Client: The target is a bacterial N-acetyltransferase: MTHDALTPDVHHDPDARRLHTRVEGHEAELRYSLRGGRMVIDHTGVPDAIGGRGIAGILVKAALDLARARGWRVVPACSYSAAYVQRHPEYADLIEG

The starting antibody Fv, numbered sequentially along each chain, is: VH: QVQLQESGPGLVKPSETLSLTCTVSGFISSSDLWHWVRQAPGKGLEWLGVITSIGKAYYNTPFTSRLTISVDTSKNQFSLKLSSVTAADTAVYYCARFKFGGLGHWGQGTLVTVSS VL: EIVLTQSPDFQSVTPKEKVTITCRASQSVGDDLHWYQQKPDQSPKLLIKHADELASGIPSRFSGSGSGTDFTLTINSLEAEDAATYYCQQDFDYPSTFGQGTKLEIK

Co-folded model of the target and the binder:
Amino acid sequence: MTHDALTPDVHHDPDARRLHTRVEGHEAELRYSLRGGRMVIDHTGVPDAIGGRGIAGILVKAALDLARARGWRVVPACSYSAAYVQRHPEYADLIEG
Amino acid sequence: QVQLQESGPGLVKPSETLSLTCTVSGFISSSDLWHWVRQAPGKGLEWLGVITSIGKAYYNTPFTSRLTISVDTSKNQFSLKLSSVTAADTAVYYCARFKFGGLGHWGQGTLVTVSS
Amino acid sequence: EIVLTQSPDFQSVTPKEKVTITCRASQSVGDDLHWYQQKPDQSPKLLIKHADELASGIPSRFSGSGSGTDFTLTINSLEAEDAATYYCQQDFDYPSTFGQGTKLEIK
């Protein structure tokens, strides 16, 4: 028996420019916009019912990993994503500017 | 300036493995993407795949069972292996660099002929 | 797989005239559409990135427009060295794909 339930699966809907995951029936999301090869992370939303479990960090990491796979620059425009990037310098090469 | 150069055998027998290396002058950055593209004689461009500088690769669907792309950052090289080749794999093979928009740097291309 | 269809397949044009080449995607690719020029026996050269951004060193007679599914490459006042094959490419989703090419001949 695996214990992967502590690492939620992140799904990418490229048409909606959205990453999302469902945990205990609640959906957390990250929304971005994309223009000229720049991913602007606009919103990271985690419902209170599943808050405090690092889910926002999982979503931001998934967005940064997606940007690396696609060759995009990243603008961490929401406050959570900006703080995440400051704590994780391994993604600094992706950041605009 | 970044420059790319393909190298490898120009003649490969059917059923064998085509093996090419792209050597990059300059640097490898984790934000760079390294593509392989081929062009059969008289035909258009066909995308084969891409690899990140940290080794994650993505392949065009018809090639997922035969194609391997790899990177060696210590040598500034990335490589292509295409197994079980046939005459349909005869083409000019290009390596190319993607950095934040389009394939801006291309190798000169190398013709690989699959023939007995 | 996202299919890119170029029009026309071939065009013969008088020098100094304006040329347009179109690329239509089978689904939206946003602005993740690039244009390349390839002369005989040469590697492709990036002309336009992200639909409308001129690549470094490319003459201003080249321009691009469009977003979503419909894209246009424009060459204003053609020169003899513009005789080449032109390709569009999307990198919105993997696998990346190219259009079939448009061969441009100068009279």

How does it sit?

Consultant: The structures and binding effects here are all computed, not observed. The loops gather around target residues R68 to R73. Heavy-chain I54 rests on target R68, heavy-chain Y58 on target A69, and heavy-chain F100 on target W72 and R73. The light chain's CDR3 meets target R70, while its other loops reach target G36 and G37.

Client: Heavy-chain F100W enlarges the ring lying on target W72 and R73. Is binding diminished?

Consultant: No, it is predicted to be about the same. Tryptophan keeps those contacts, and light-chain D31 picks up target R35. The extra bulk apparently adds little, so the parent sequence, our best so far, stays.

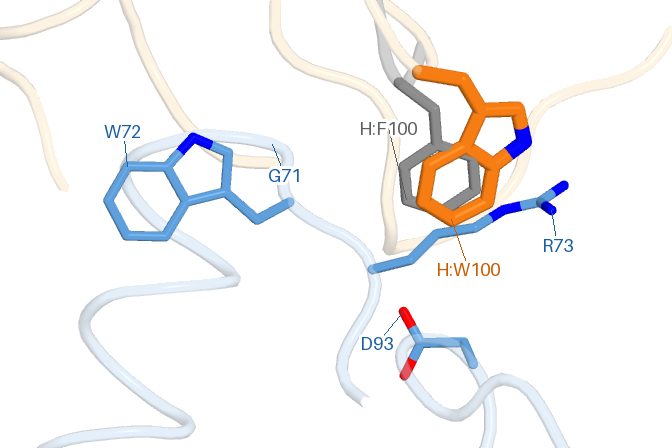
Heavy-chain F100W, old side chain gray and new orange, with target G71, W72, R73 and D93 in blue. Throughout, dashed lines are the polar contacts of just the one model drawn; the discussion ignores those that don't recur across predictions.

Client: Heavy-chain T52 grazes target R68 and A69, heavy-chain F98 covers target G71, and the light-chain D91 backbone hydrogen-bonds to target R70. Say whether heavy-chain T52D + F98V with light-chain D91E raises binding.

Consultant: It doesn't; predicted binding falls sharply. No reliable pose emerges, so the contacts cannot tell us which mutation is responsible.

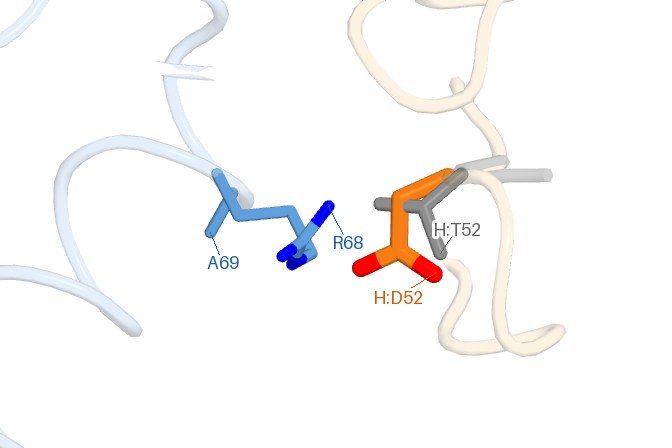
Heavy-chain T52D, laid onto the parent's pose, near target R68 and A69.

Client: Light-chain D93 only brushes target R70. Predict the direction in which D93Q shifts affinity.

Consultant: Neither direction; modelled affinity is essentially unchanged. Glutamine makes the same marginal contact.

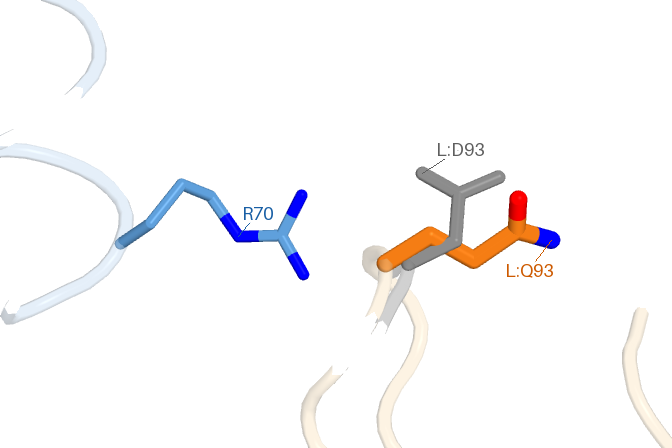
Light-chain D93Q beside target R70.

Client: Heavy-chain S29 skims target D93. Would S29R outcompete the parent sequence?

Consultant: Plausibly not; they look evenly matched in the predictions. Despite its opposite charge, arginine hardly engages target D93, and heavy-chain S30 loses a hydrogen bond to target R68.

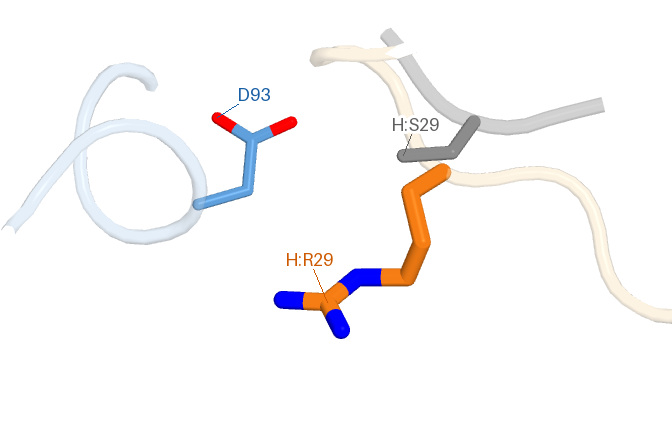
Heavy-chain S29R beside target D93.

Client: Light-chain E53 just reaches target G36. Does E53S diminish binding?

Consultant: No, computed binding holds level. Serine has no lasting contact, while light-chain D31 and Y94 gain packing against target R35 and A69 respectively. The starting design remains the parent sequence.

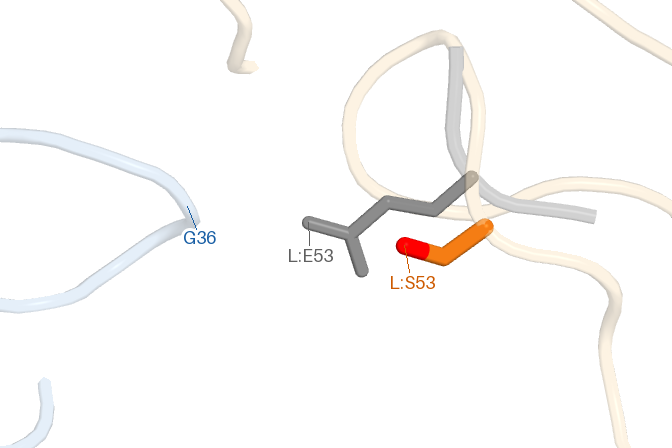
Light-chain E53S near target G36.

Client: Light-chain D91 bonds to target R70 through its own backbone. Say whether D91N raises binding.

Consultant: It does in the predictions, and the mutation is carried forward. The asparagine side chain hydrogen-bonds to the backbone of target R70. Its amide can donate a hydrogen bond where aspartate cannot, which probably explains the gain.

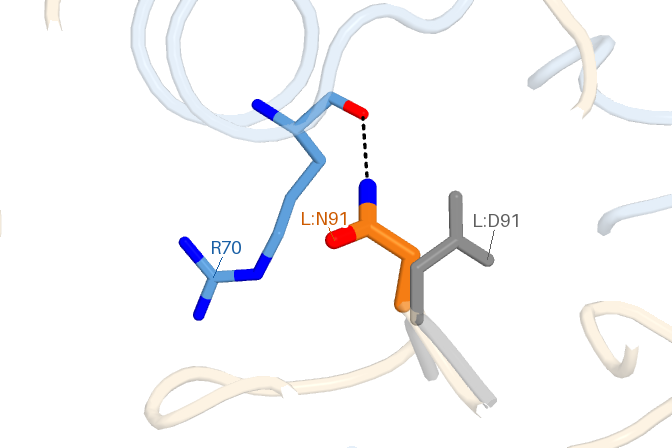
Light-chain D91N beside target R70.

Client: Now heavy-chain T52 grazes target R68, light-chain D32 hydrogen-bonds to target W72, and light-chain D93 forms a salt bridge with target R70. Which way does heavy-chain T52D with light-chain D32E + D93L shift affinity?

Consultant: Upward; predicted affinity rises, making this the parent sequence. Light-chain E32 keeps target W72 and also bonds to the backbone of target G37. Light-chain L93 trades the salt bridge for packing against target P14, and heavy-chain I54 leaves target R68. Longer reach and nonpolar contact may both help, but this step isolates neither.

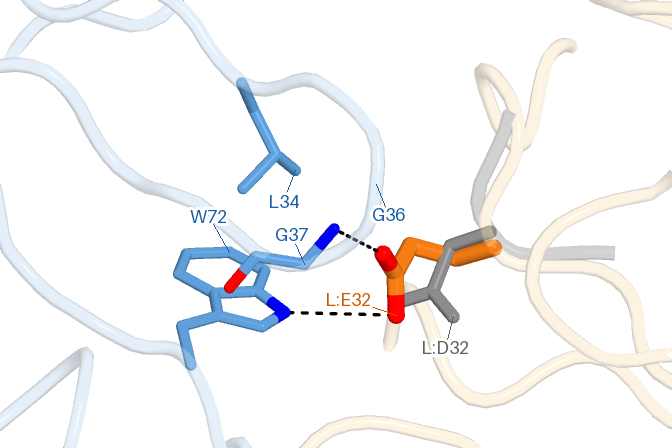
Light-chain D32E with target L34, G36, G37 and W72.

Client: Heavy-chain F100 lies across target G71, W72 and R73. Would F100N outcompete the parent sequence?

Consultant: No, it is expected to lose badly, and the antibody can no longer be placed reliably. Since tryptophan is tolerated, this patch seems to need a broad ring that a small polar amide cannot replace.

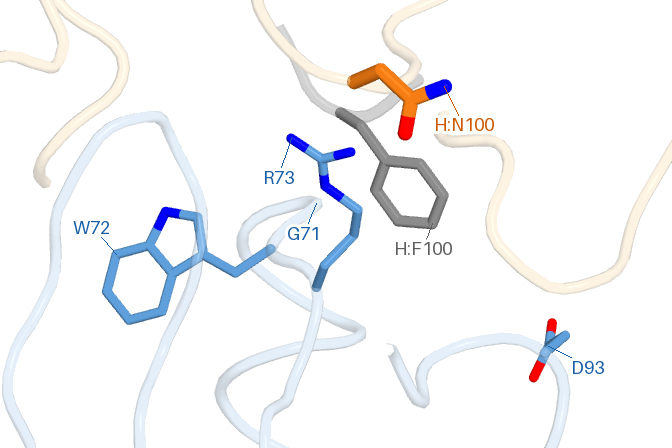
Heavy-chain F100N, laid onto the parent's pose, with target G71, W72, R73 and D93.

Client: In the current parent sequence, light-chain N91 only brushes target R70. Is binding diminished with N91Y?

Consultant: Yes, predicted binding is diminished. Tyrosine leans on target R70, and the heavy-chain S30 backbone gains a bond to target D93. Those contacts don't explain the loss, though a compact amide may simply fit better.

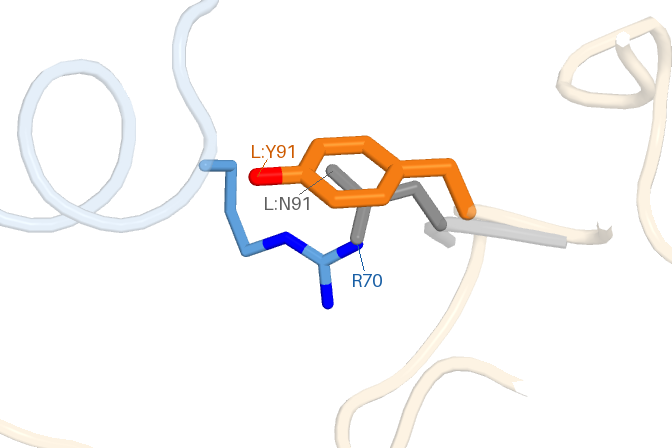
Light-chain N91Y beside target R70.

Client: Heavy-chain L33 rests on target R70 and G71, and heavy-chain D52 grazes target R68. Light-chain Y94 lies against target A69 and R70, bonding to the former's backbone. Say whether heavy-chain L33N + D52T with light-chain Y94F raises binding.

Consultant: It does, by prediction, and all three enter the parent sequence. Heavy-chain N33 hydrogen-bonds to the backbone of target R68 and A69, while heavy-chain T52 and I54 settle against target R68. Light-chain F94 keeps its packing without the hydroxyl bond. Satisfying exposed target backbone may be the benefit, but the credit belongs to the set.

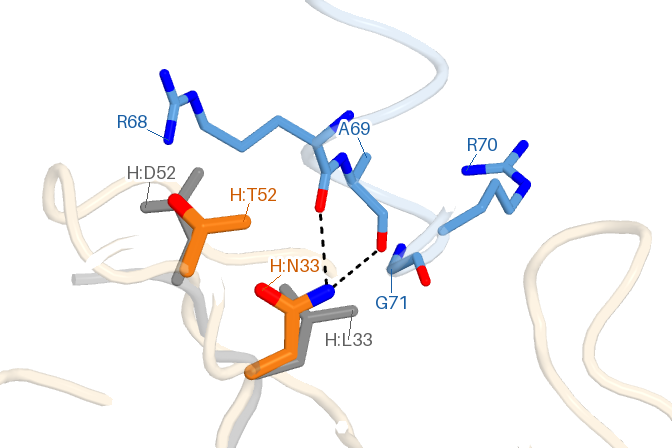
Heavy-chain L33N + D52T with target R68, A69, R70 and G71.

Client: Heavy-chain T52 contacts target R68; heavy-chain S53 has no lasting partner. Light-chain F92 nestles among target P14, R17, L34 and W72. Predict how heavy-chain T52D + S53T with light-chain F92L shifts affinity.

Consultant: Downward; modelled affinity drops. Heavy-chain D52 still meets target R68 and heavy-chain T53 stays free, but light-chain L92 loses target R17 and L34. Heavy-chain S30 also loses its backbone bond to target R68. Leucine may underfill the pocket, though it isn't changed alone.

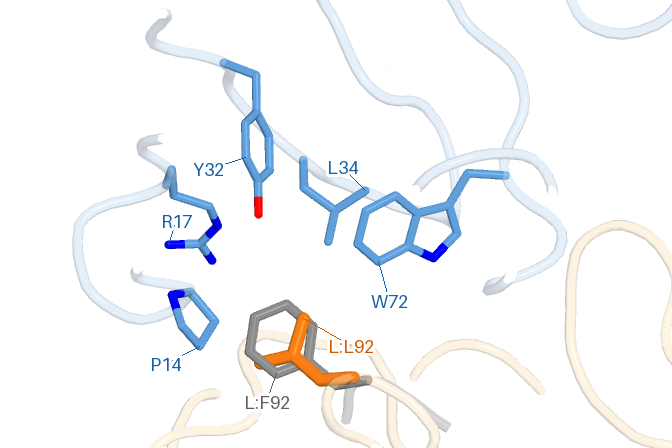
Light-chain F92L with target P14, R17, Y32, L34 and W72.

Client: Would heavy-chain S53T alone, at that unengaged position, outcompete the parent sequence?

Consultant: Plausibly not; they are predicted to be evenly matched, so serine stays. Threonine finds no stable contact either, which points to the other mutations for the previous step's loss.

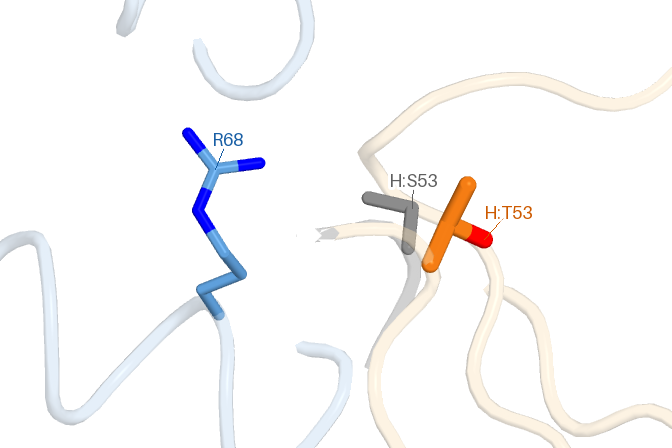
Heavy-chain S53T near target R68.

Client: Heavy-chain S53T + F98T with light-chain F92L alters that free serine, the ring on target G71, and the pocket ring. Is binding diminished?

Consultant: Yes, computed binding is diminished. Neither threonine holds the target, and light-chain L92 again misses target R17 and L34. Lost aromatic packing at either site could be responsible.

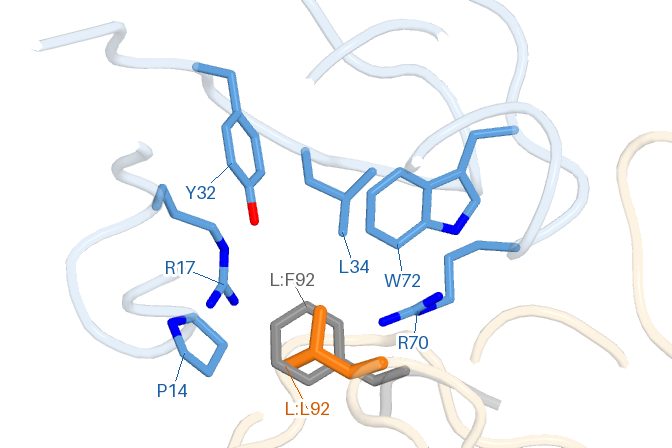
Light-chain F92L with target P14, R17, Y32, L34, R70 and W72.

Client: Heavy-chain K99 makes no persistent target contact. Say whether K99N raises binding.

Consultant: It doesn't; predicted binding is flat, and lysine stays. Asparagine merely skims target R73, probably too lightly to matter.

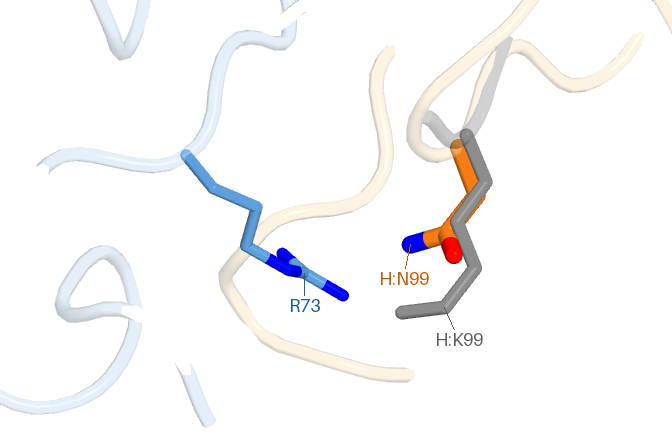
Heavy-chain K99N near target R73.

Client: Light-chain F92 fills its pocket, light-chain L93 touches target P14, and light-chain F94 covers target A69 and R70. Which way does F92L + L93N + F94L move affinity?

Consultant: Downward; affinity is expected to drop. Light-chain N93 retains target P14, but light-chain L92 gives up target R17 and L34, and light-chain L94 gives up target A69. The leucines seem unable to span what the rings cover.

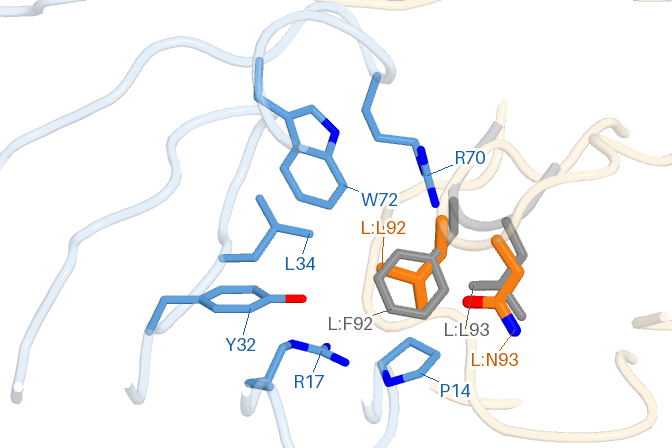
Light-chain F92L + L93N with target P14, R17, Y32, L34, R70 and W72.

Client: Light-chain E32 bonds to target G37 and W72, light-chain N91 bonds to target R70, and light-chain F94 covers target A69 and R70. Would E32D + N91D + F94Y outcompete the parent sequence?

Consultant: No, it is predicted to lose heavily, with no dependable pose to inspect. All three restore starting residues. Shortening the acid and removing the amide donor may undo bonds to the target backbone.

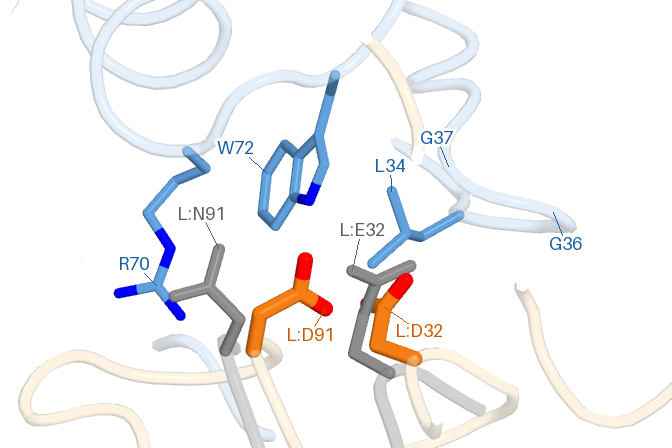
Light-chain E32D + N91D with target L34, G36, G37, R70 and W72.

Client: Heavy-chain S31 grazes target D93, light-chain H50 rests on target G36 and G37, and light-chain F92 occupies its pocket. Does heavy-chain S31Y with light-chain H50Q + F92W diminish binding?

Consultant: Yes, predicted binding is greatly diminished. Heavy-chain Y31 gains packing and a backbone bond with target D93, and light-chain Q50 keeps both glycines. However, light-chain W92 loses target R17, and light-chain E32 loses its bond to target G37. Tryptophan may be too bulky, though any of the mutations could contribute.

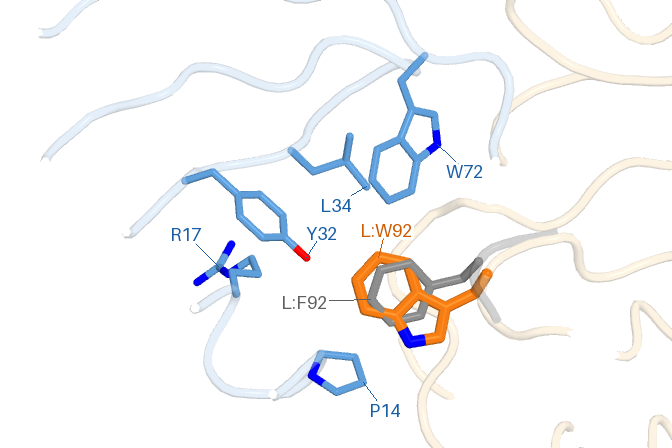
Light-chain F92W with target P14, R17, Y32, L34 and W72.

Client: Which design comes out best?

Consultant: The one carrying heavy-chain L33N and light-chain D32E + D91N + D93L + Y94F. Its interface is confidently modelled, and its predicted binding is far better than at the start: VH: QVQLQESGPGLVKPSETLSLTCTVSGFISSSDNWHWVRQAPGKGLEWLGVITSIGKAYYNTPFTSRLTISVDTSKNQFSLKLSSVTAADTAVYYCARFKFGGLGHWGQGTLVTVSS VL: EIVLTQSPDFQSVTPKEKVTITCRASQSVGDELHWYQQKPDQSPKLLIKHADELASGIPSRFSGSGSGTDFTLTINSLEAEDAATYYCQQNFLFPSTFGQGTKLEIK

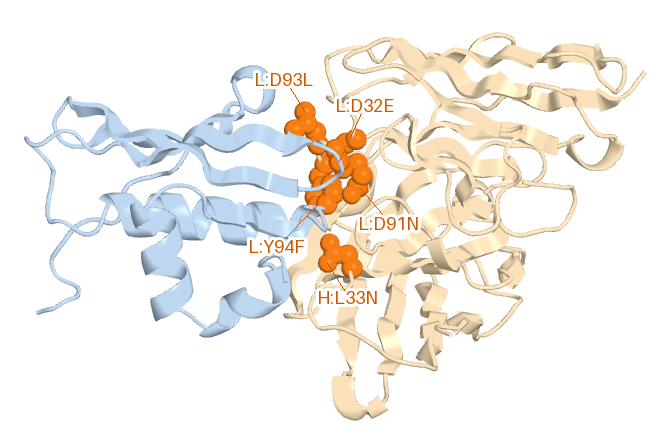
The final complex, target pale blue and binder pale orange, with side chains that differ from the start as orange spheres.

Client: What does this target want from a binder?

Consultant: The predictions favor aromatic packing: phenylalanine or tryptophan at heavy-chain 100 against target W72 and R73, and phenylalanine at light-chain 92 among target P14, R17, L34 and W72. Heavy-chain F98 covers target G71, and light-chain F94 covers target A69 and R70.

They also favor polar side chains that reach the target's backbone: light-chain N91 to target R70, light-chain E32 to target G37, and heavy-chain N33 to target R68 and A69. Among these positions, only heavy-chain 100 and light-chain 91 are varied alone, so the others are less certain.

They argue against shrinking the rings, placing aspartate or tyrosine at light-chain 91, and possibly enlarging light-chain 92. Single changes at the fringe, such as heavy-chain 29, 53 and 99 or light-chain 53, bring no predicted gain.